# Substitutions in a nanobody against a betaproteobacterial RNA-binding protein

The nanobody covered a patch of β-strands and the adjoining loops and helices on an RNA-binding protein from Betaproteobacteria. This surface combined exposed aliphatic side chains with charged and polar groups.

Target sequence: MSGVRIDKWLWAARFFKTRSLATDAVSGGKARLNGAPTKPARDVKPGDRLDIFNGETRWQVIVLGLSEKRGPASEARQLYEETPDSIAAREAEQMRRKCTNEPAAEIHGRPTKRDRRRLGQVGRQ

Starting nanobody: QVQLVETGGGLVQPGGSLRLSCTASGFTSDHAIENWVRQAPGKGLEWLSLISVRRGRTSYADSVKGRFTISRDNAKNTLYLQMNSLQPDDTAVYFCARLDIDSPNTGPLNFDHWGQGTQVTVSS

Here is the predicted structure of the unmutated complex.
């Protein structure tokens, strides 16, 4: 047995809710295999390092097991071991989000000049 | 200094069993994965099995699943491979190898530390 496709493995390990999301994520560069971009059909093997962005959270994990089936979360967590640096980074990001708590409502975009002299942004109100 | 030493190789008849040992010394962390890998004559390296030292999780290649069992005695820092139902195509040099979980190494079979290997020959 040579391995399991990375897109199927990511779905089985519960990094993505569906196979299609996992395939799209790999195709879109959201997963790296051993430090390099990869294709959805590329096999992973135990001992491989994966860097994964699931749309919100970044993970770095070592593959421990292979599965073509998606079981409960407790079984999925048996398929990998997260690195200490990955855990620390996720926890730091979670803490930062709690501290900032709301979307930034900052003023953006400044027109390149429009002639004019027409519209200031903040000081005209 | 760190070291992995395999023992237990030898000649065995088809259908027989053999237990390999790998003693680890000098390592200061148990956050690691220990592996068995083999190389048959004229072939590349084949990963066989791993165990997570801290958590005891195991995994097997399909080629050996059900016949080989990995285990570890953490008090003795010794990794084992129990091999049953051996056949001639199991003939190889068997290595233990270790990957630290926080290692910068990447790539298939790119483990941080390797033993010197022990020969297993299955022949009538």

All structures and outcomes here came from computational prediction, and none was measured experimentally. Numbering runs sequentially along each chain, without an antibody numbering scheme.

In the starting model, binder I33 lay against target I62 and L64, while framework residues W47 and L50 met target P46. CDR2 reached target L64, Q78 and E81, and CDR3 extended to target N34, R49 and T83. Each step tested one substitution against the baseline, meaning the best design up to that point.

## Step 1: R57Y

The modelled interface deteriorated with R57Y in CDR2. Arginine had rested against target L64 and Q78 and hydrogen-bonded to Q78, whereas the tyrosine variant could not be placed reliably. A rigid ring may have fitted poorly where a flexible chain could adapt.

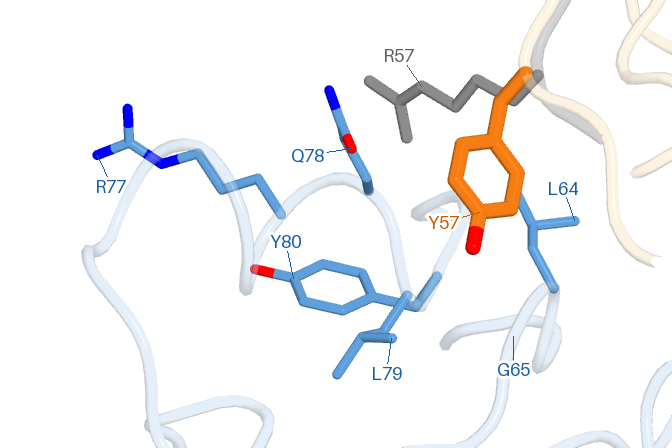
R57Y near target L64 and Q78, with the old side chain in gray, the new one in orange and target residues in blue. Throughout, dashed lines are the polar contacts of just the one model drawn; only those that persist from model to model count as bonds in the text.

## Step 2: H31A

H31A in CDR1 was predicted to stabilize the complex and entered the baseline. Histidine had hydrogen-bonded to target E81 and leaned on P84, which alanine only grazed. Elsewhere, binder T106 gained a hydrogen bond to the backbone of target N34. The histidine's bond was apparently dispensable, although the local contacts did not explain the gain.

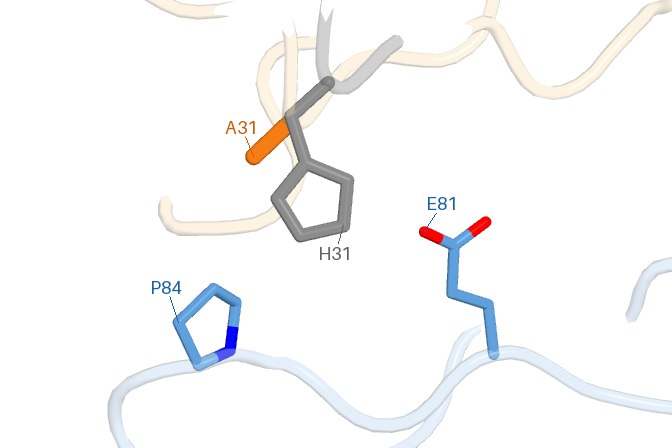
H31A beside target E81 and P84.

## Step 3: D102N

With D102N in CDR3, the modelled interaction got stronger, and the substitution was kept. Aspartate had held a negative charge close to target D85. Asparagine, similar in shape but neutral, settled against target P84 and D85 and hydrogen-bonded to both the backbone and side chain of D85. Exchanging repulsion for hydrogen bonding probably accounted for the improvement.

Other CDR3 contacts shifted too. Binder L99 met target G47, and binder N105 and N110 formed hydrogen bonds to target R49 and N34, respectively, while binder T106 let go of N34.

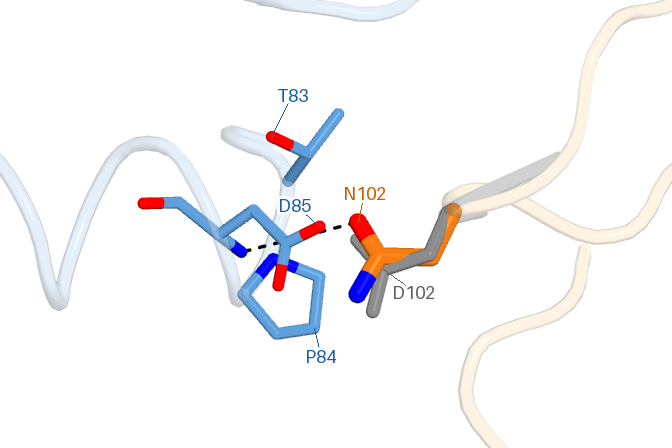
D102N with target T83, P84 and D85.

## Step 4: S59L

S59L in CDR2 made the modelled interaction much weaker. Serine had hydrogen-bonded to the backbone of target L64, and the leucine variant had no dependable binding geometry. Leucine cannot supply that bond, and its branched side chain may have crowded the site.

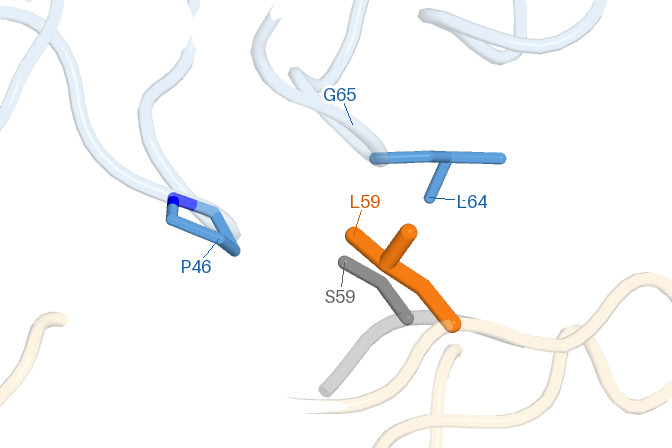
S59L near target P46, L64 and G65.

## Step 5: I33R

The prediction for I33R in CDR1 was a large destabilization of the complex. Isoleucine had covered target I62 and L64, but with arginine the nanobody's position became uncertain. A long, charged side chain was probably a poor partner for this hydrophobic patch.

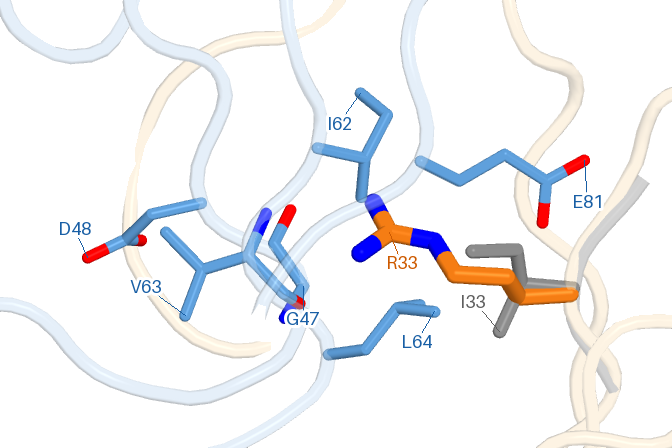
I33R overlaid on the earlier design's pose, near target I62, L64 and E81.

## Step 6: S59M

S59M left the modelled interface about as good as before, so the baseline retained serine. Methionine traded the hydrogen bond to the target L64 backbone for packing against L64, G65 and Q78. Binder R55 also lost its bond to the backbone of target Y80.

Loss of the hydroxyl alone therefore seemed insufficient to explain S59L. Flexible, unbranched methionine may have found compensating contacts that leucine could not.

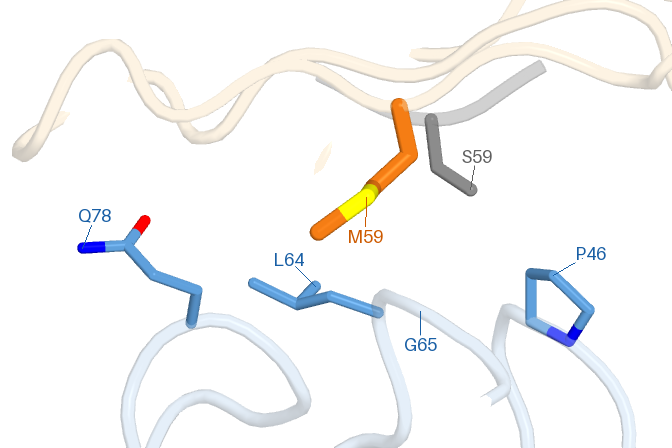
S59M among target L64, G65 and Q78.

## Step 7: N105D

The modelled interface deteriorated sharply with N105D in CDR3. Asparagine had hydrogen-bonded to target R49, and although aspartate might be expected to pair with arginine, no trustworthy arrangement emerged. The contacts left this result unexplained.

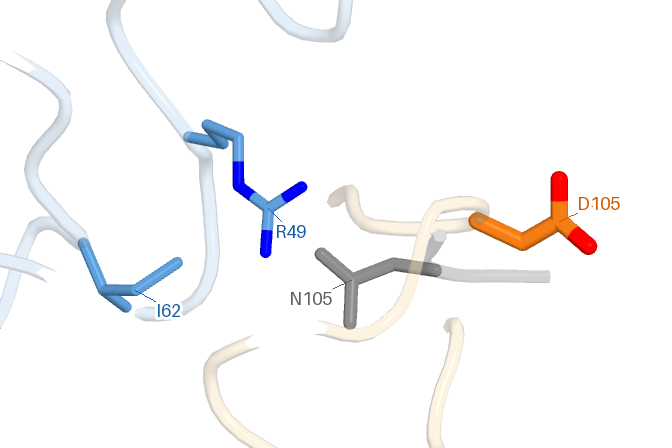
N105D with target R49 and I62.

## Step 8: L50Y

L50Y in CDR2 was predicted to destabilize the complex severely. In the baseline, leucine sat against target P46 and L64, while the tyrosine variant lacked a well-defined placement. Its larger ring may have exceeded the available room.

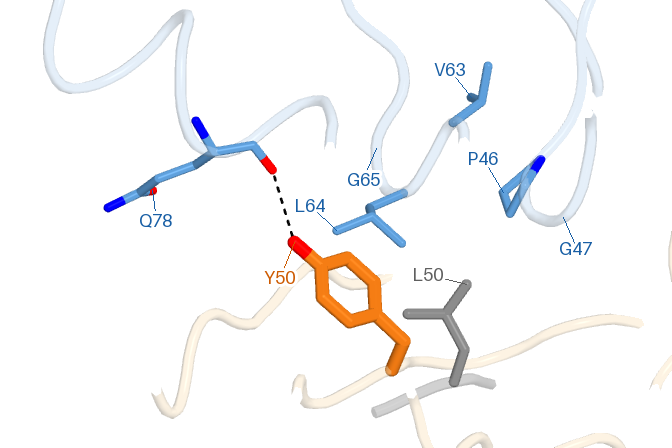
L50Y near target P46, G47 and L64.

## Step 9: L50W

L50W also gave a far weaker modelled interaction. Leucine's fit against target P46 and L64 gave way to an uncertain pose. Tryptophan is largely hydrophobic, which suggested that size and shape mattered here as well as nonpolar character.

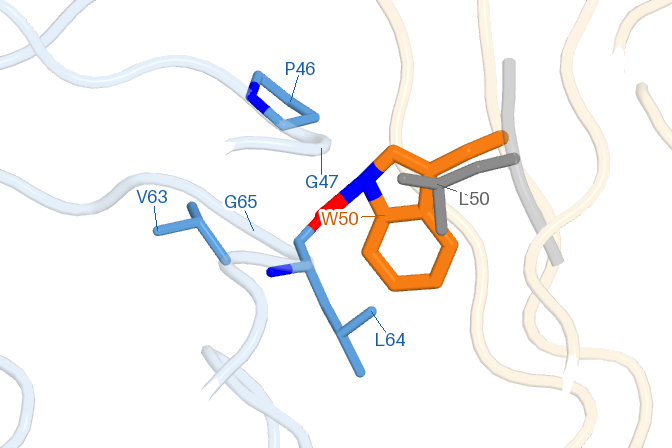
L50W beside target P46, V63 and L64.

## Step 10: N102W

After N102W in CDR3, the modelled interface deteriorated greatly. Asparagine had touched target P84 and hydrogen-bonded to D85, but the tryptophan variant could not be positioned with confidence. The bulky indole probably could not reproduce the small amide's polar fit.

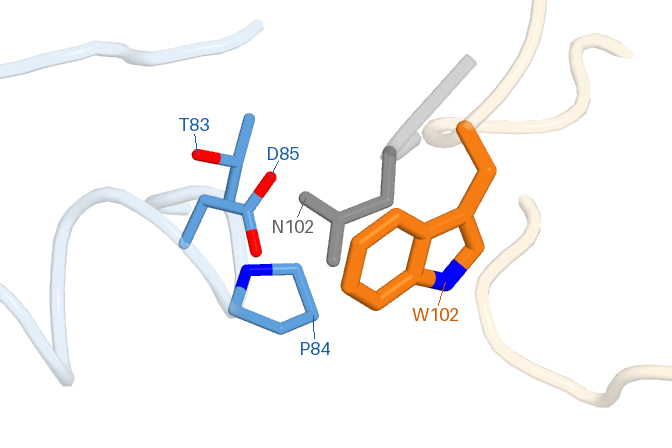
N102W next to target T83, P84 and D85.

## Step 11: L50R

A large predicted destabilization followed L50R. No reliable contacts could be assigned in place of leucine's packing with target P46 and L64. All three replacements at this position were larger than leucine, consistent with a tight site, and arginine may have added the cost of burying a charge.

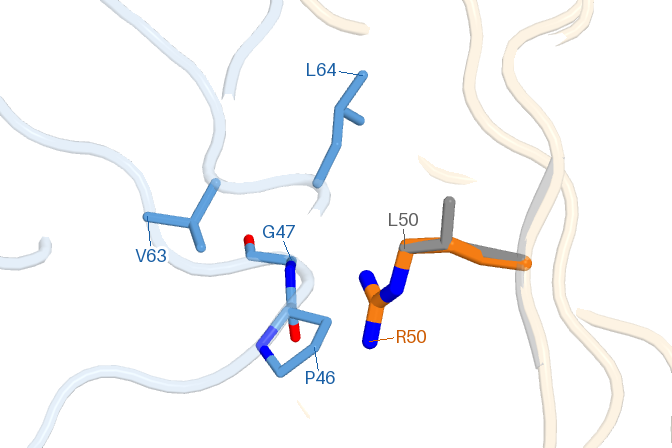
L50R superimposed on the earlier design's pose, with target P46, G47, V63 and L64.

## Step 12: I101E

I101E in CDR3 weakened the modelled interaction drastically. Isoleucine had nestled against target I62, E81 and T83, with its backbone hydrogen-bonded to target R49. The variant's binding mode was unresolved. Glutamate plausibly sacrificed nonpolar packing while bringing a like charge toward E81.

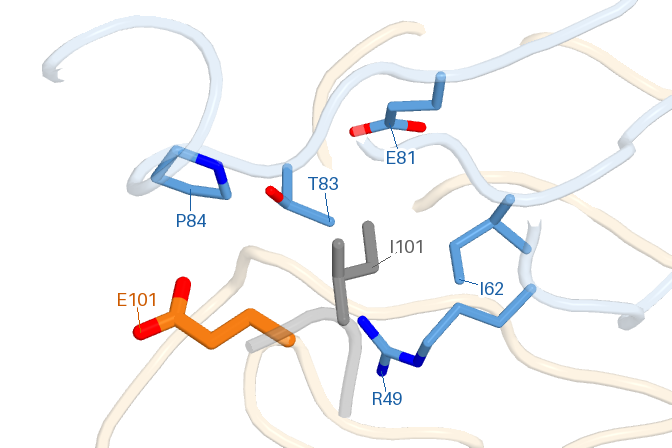
I101E laid onto the earlier design's pose, among target R49, I62, E81 and T83.

## Step 13: D100Y

D100Y in CDR3 was predicted to destabilize the complex. Both side chains only brushed target R49, so the effect seemed indirect. Binder G107 gained a backbone hydrogen bond to target N34, but binder L99 lost contact with target I62, and binder N102 lost its hydrogen bonds to target D85. Aspartate may have helped to shape the loop.

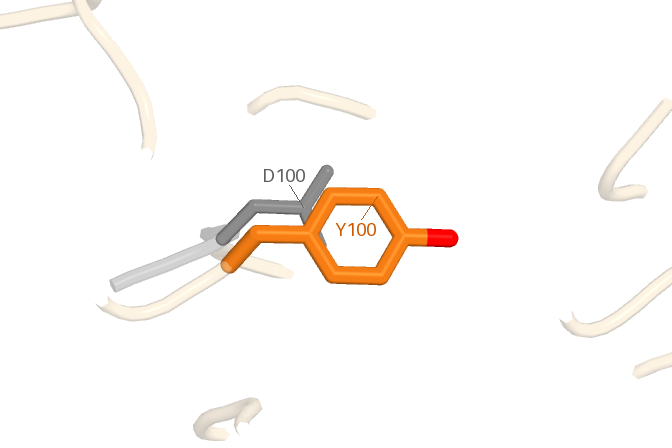
D100Y, with no target residue near enough to be drawn.

## Step 14: R57L

The modelled interface improved with R57L, which joined H31A and D102N in the baseline. Leucine preserved arginine's packing against target L64 and Q78 while giving up a hydrogen bond to the Q78 backbone. Taken with R57Y, this suggested that a compact side chain suited the site better than a long or aromatic one.

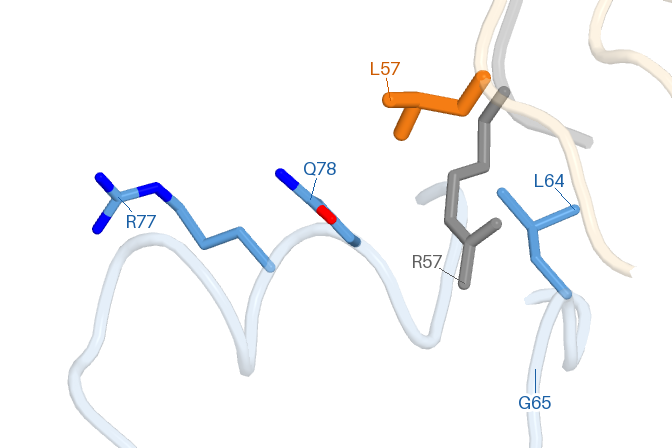
R57L with target L64, G65, R77 and Q78.

## Step 15: T106F

T106F in CDR3 made the modelled interaction weaker. Threonine had no persistent target contact in the baseline, whereas phenylalanine lay against target N34 and R49. Binder L50 also regained contact with target P46. However, binder L99 came away from target G47 and I62, and binder I101 lost I62 as well. Those losses probably outweighed the new packing.

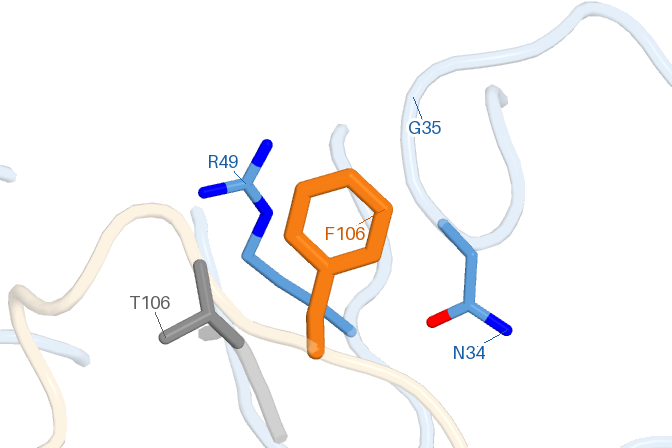
T106F near target N34, G35 and R49, with the previous binder overlaid on the new pose.

## Step 16: I33A

With I33A, the modelled interface deteriorated steeply. Alanine made no lasting target contact where isoleucine had spanned target I62 and L64, and new packing between binder A31 and target P84 did not compensate. Together with I33R, this pointed to a need for substantial nonpolar bulk.

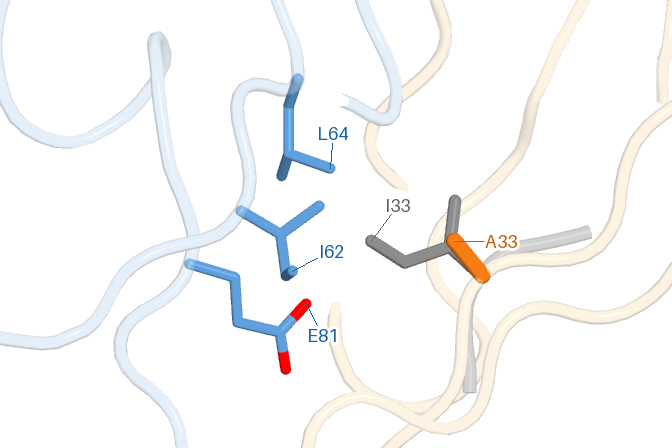
I33A facing target I62, L64 and E81.

## Step 17: L57T

The predicted stability of the complex was essentially unchanged by L57T, and leucine stayed in the baseline. Threonine still touched target L64 and Q78 and added a hydrogen bond to Q78, while binder D62 lost its packing against target M1. Modest size appeared to matter more than polarity at this position.

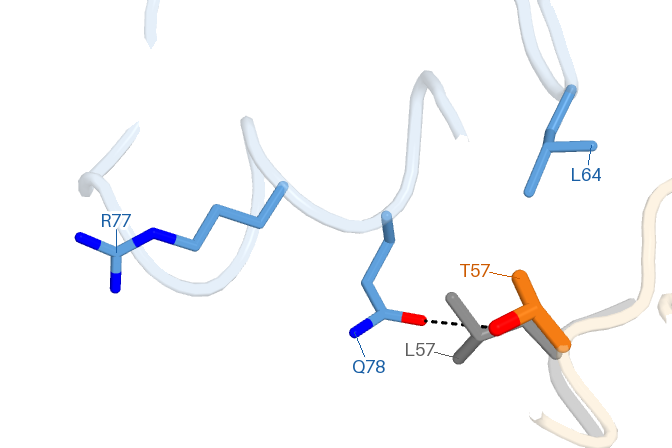
L57T beside target L64, R77 and Q78.

## The design with H31A, R57L and D102N

The best design in the series carried H31A, R57L and D102N. Its interface was modelled with confidence and was greatly improved over that of the start.

Final nanobody: QVQLVETGGGLVQPGGSLRLSCTASGFTSDAAIENWVRQAPGKGLEWLSLISVRRGLTSYADSVKGRFTISRDNAKNTLYLQMNSLQPDDTAVYFCARLDINSPNTGPLNFDHWGQGTQVTVSS

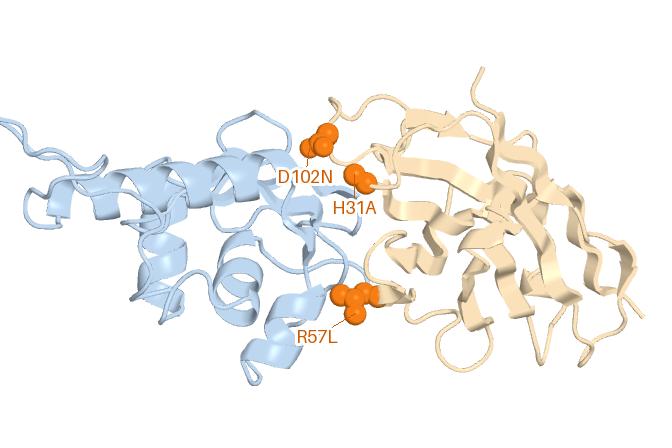
The whole final complex, with the target in pale blue, the binder in pale orange and the side chains changed by H31A, R57L and D102N as orange spheres.

## What the predictions favored on this surface

The predictions favored aliphatic cover over target I62 and L64, supplied by binder I33, L50, L99 and I101. Charged replacements at 33, 50 and 101, aromatic rings at 50 and truncation at 33 were all strongly disfavored. Nearby, binder position 57 did best with compact leucine or threonine, and position 59 accepted serine or methionine but not leucine. Alanine was preferred to histidine at 31.

Around this core, the preferred design used neutral amides, with binder N102 beside target D85 and binder N105 at target R49. Aspartate was worse at both positions, and tryptophan was far worse at 102. Binder W47, S52, R55, D62, S103 and N110 also contacted the target but, like L99, were never varied. The predictions also argued against aromatic residues at binder positions 100 and 106, where added bulk came with the loss of CDR3 packing against target I62.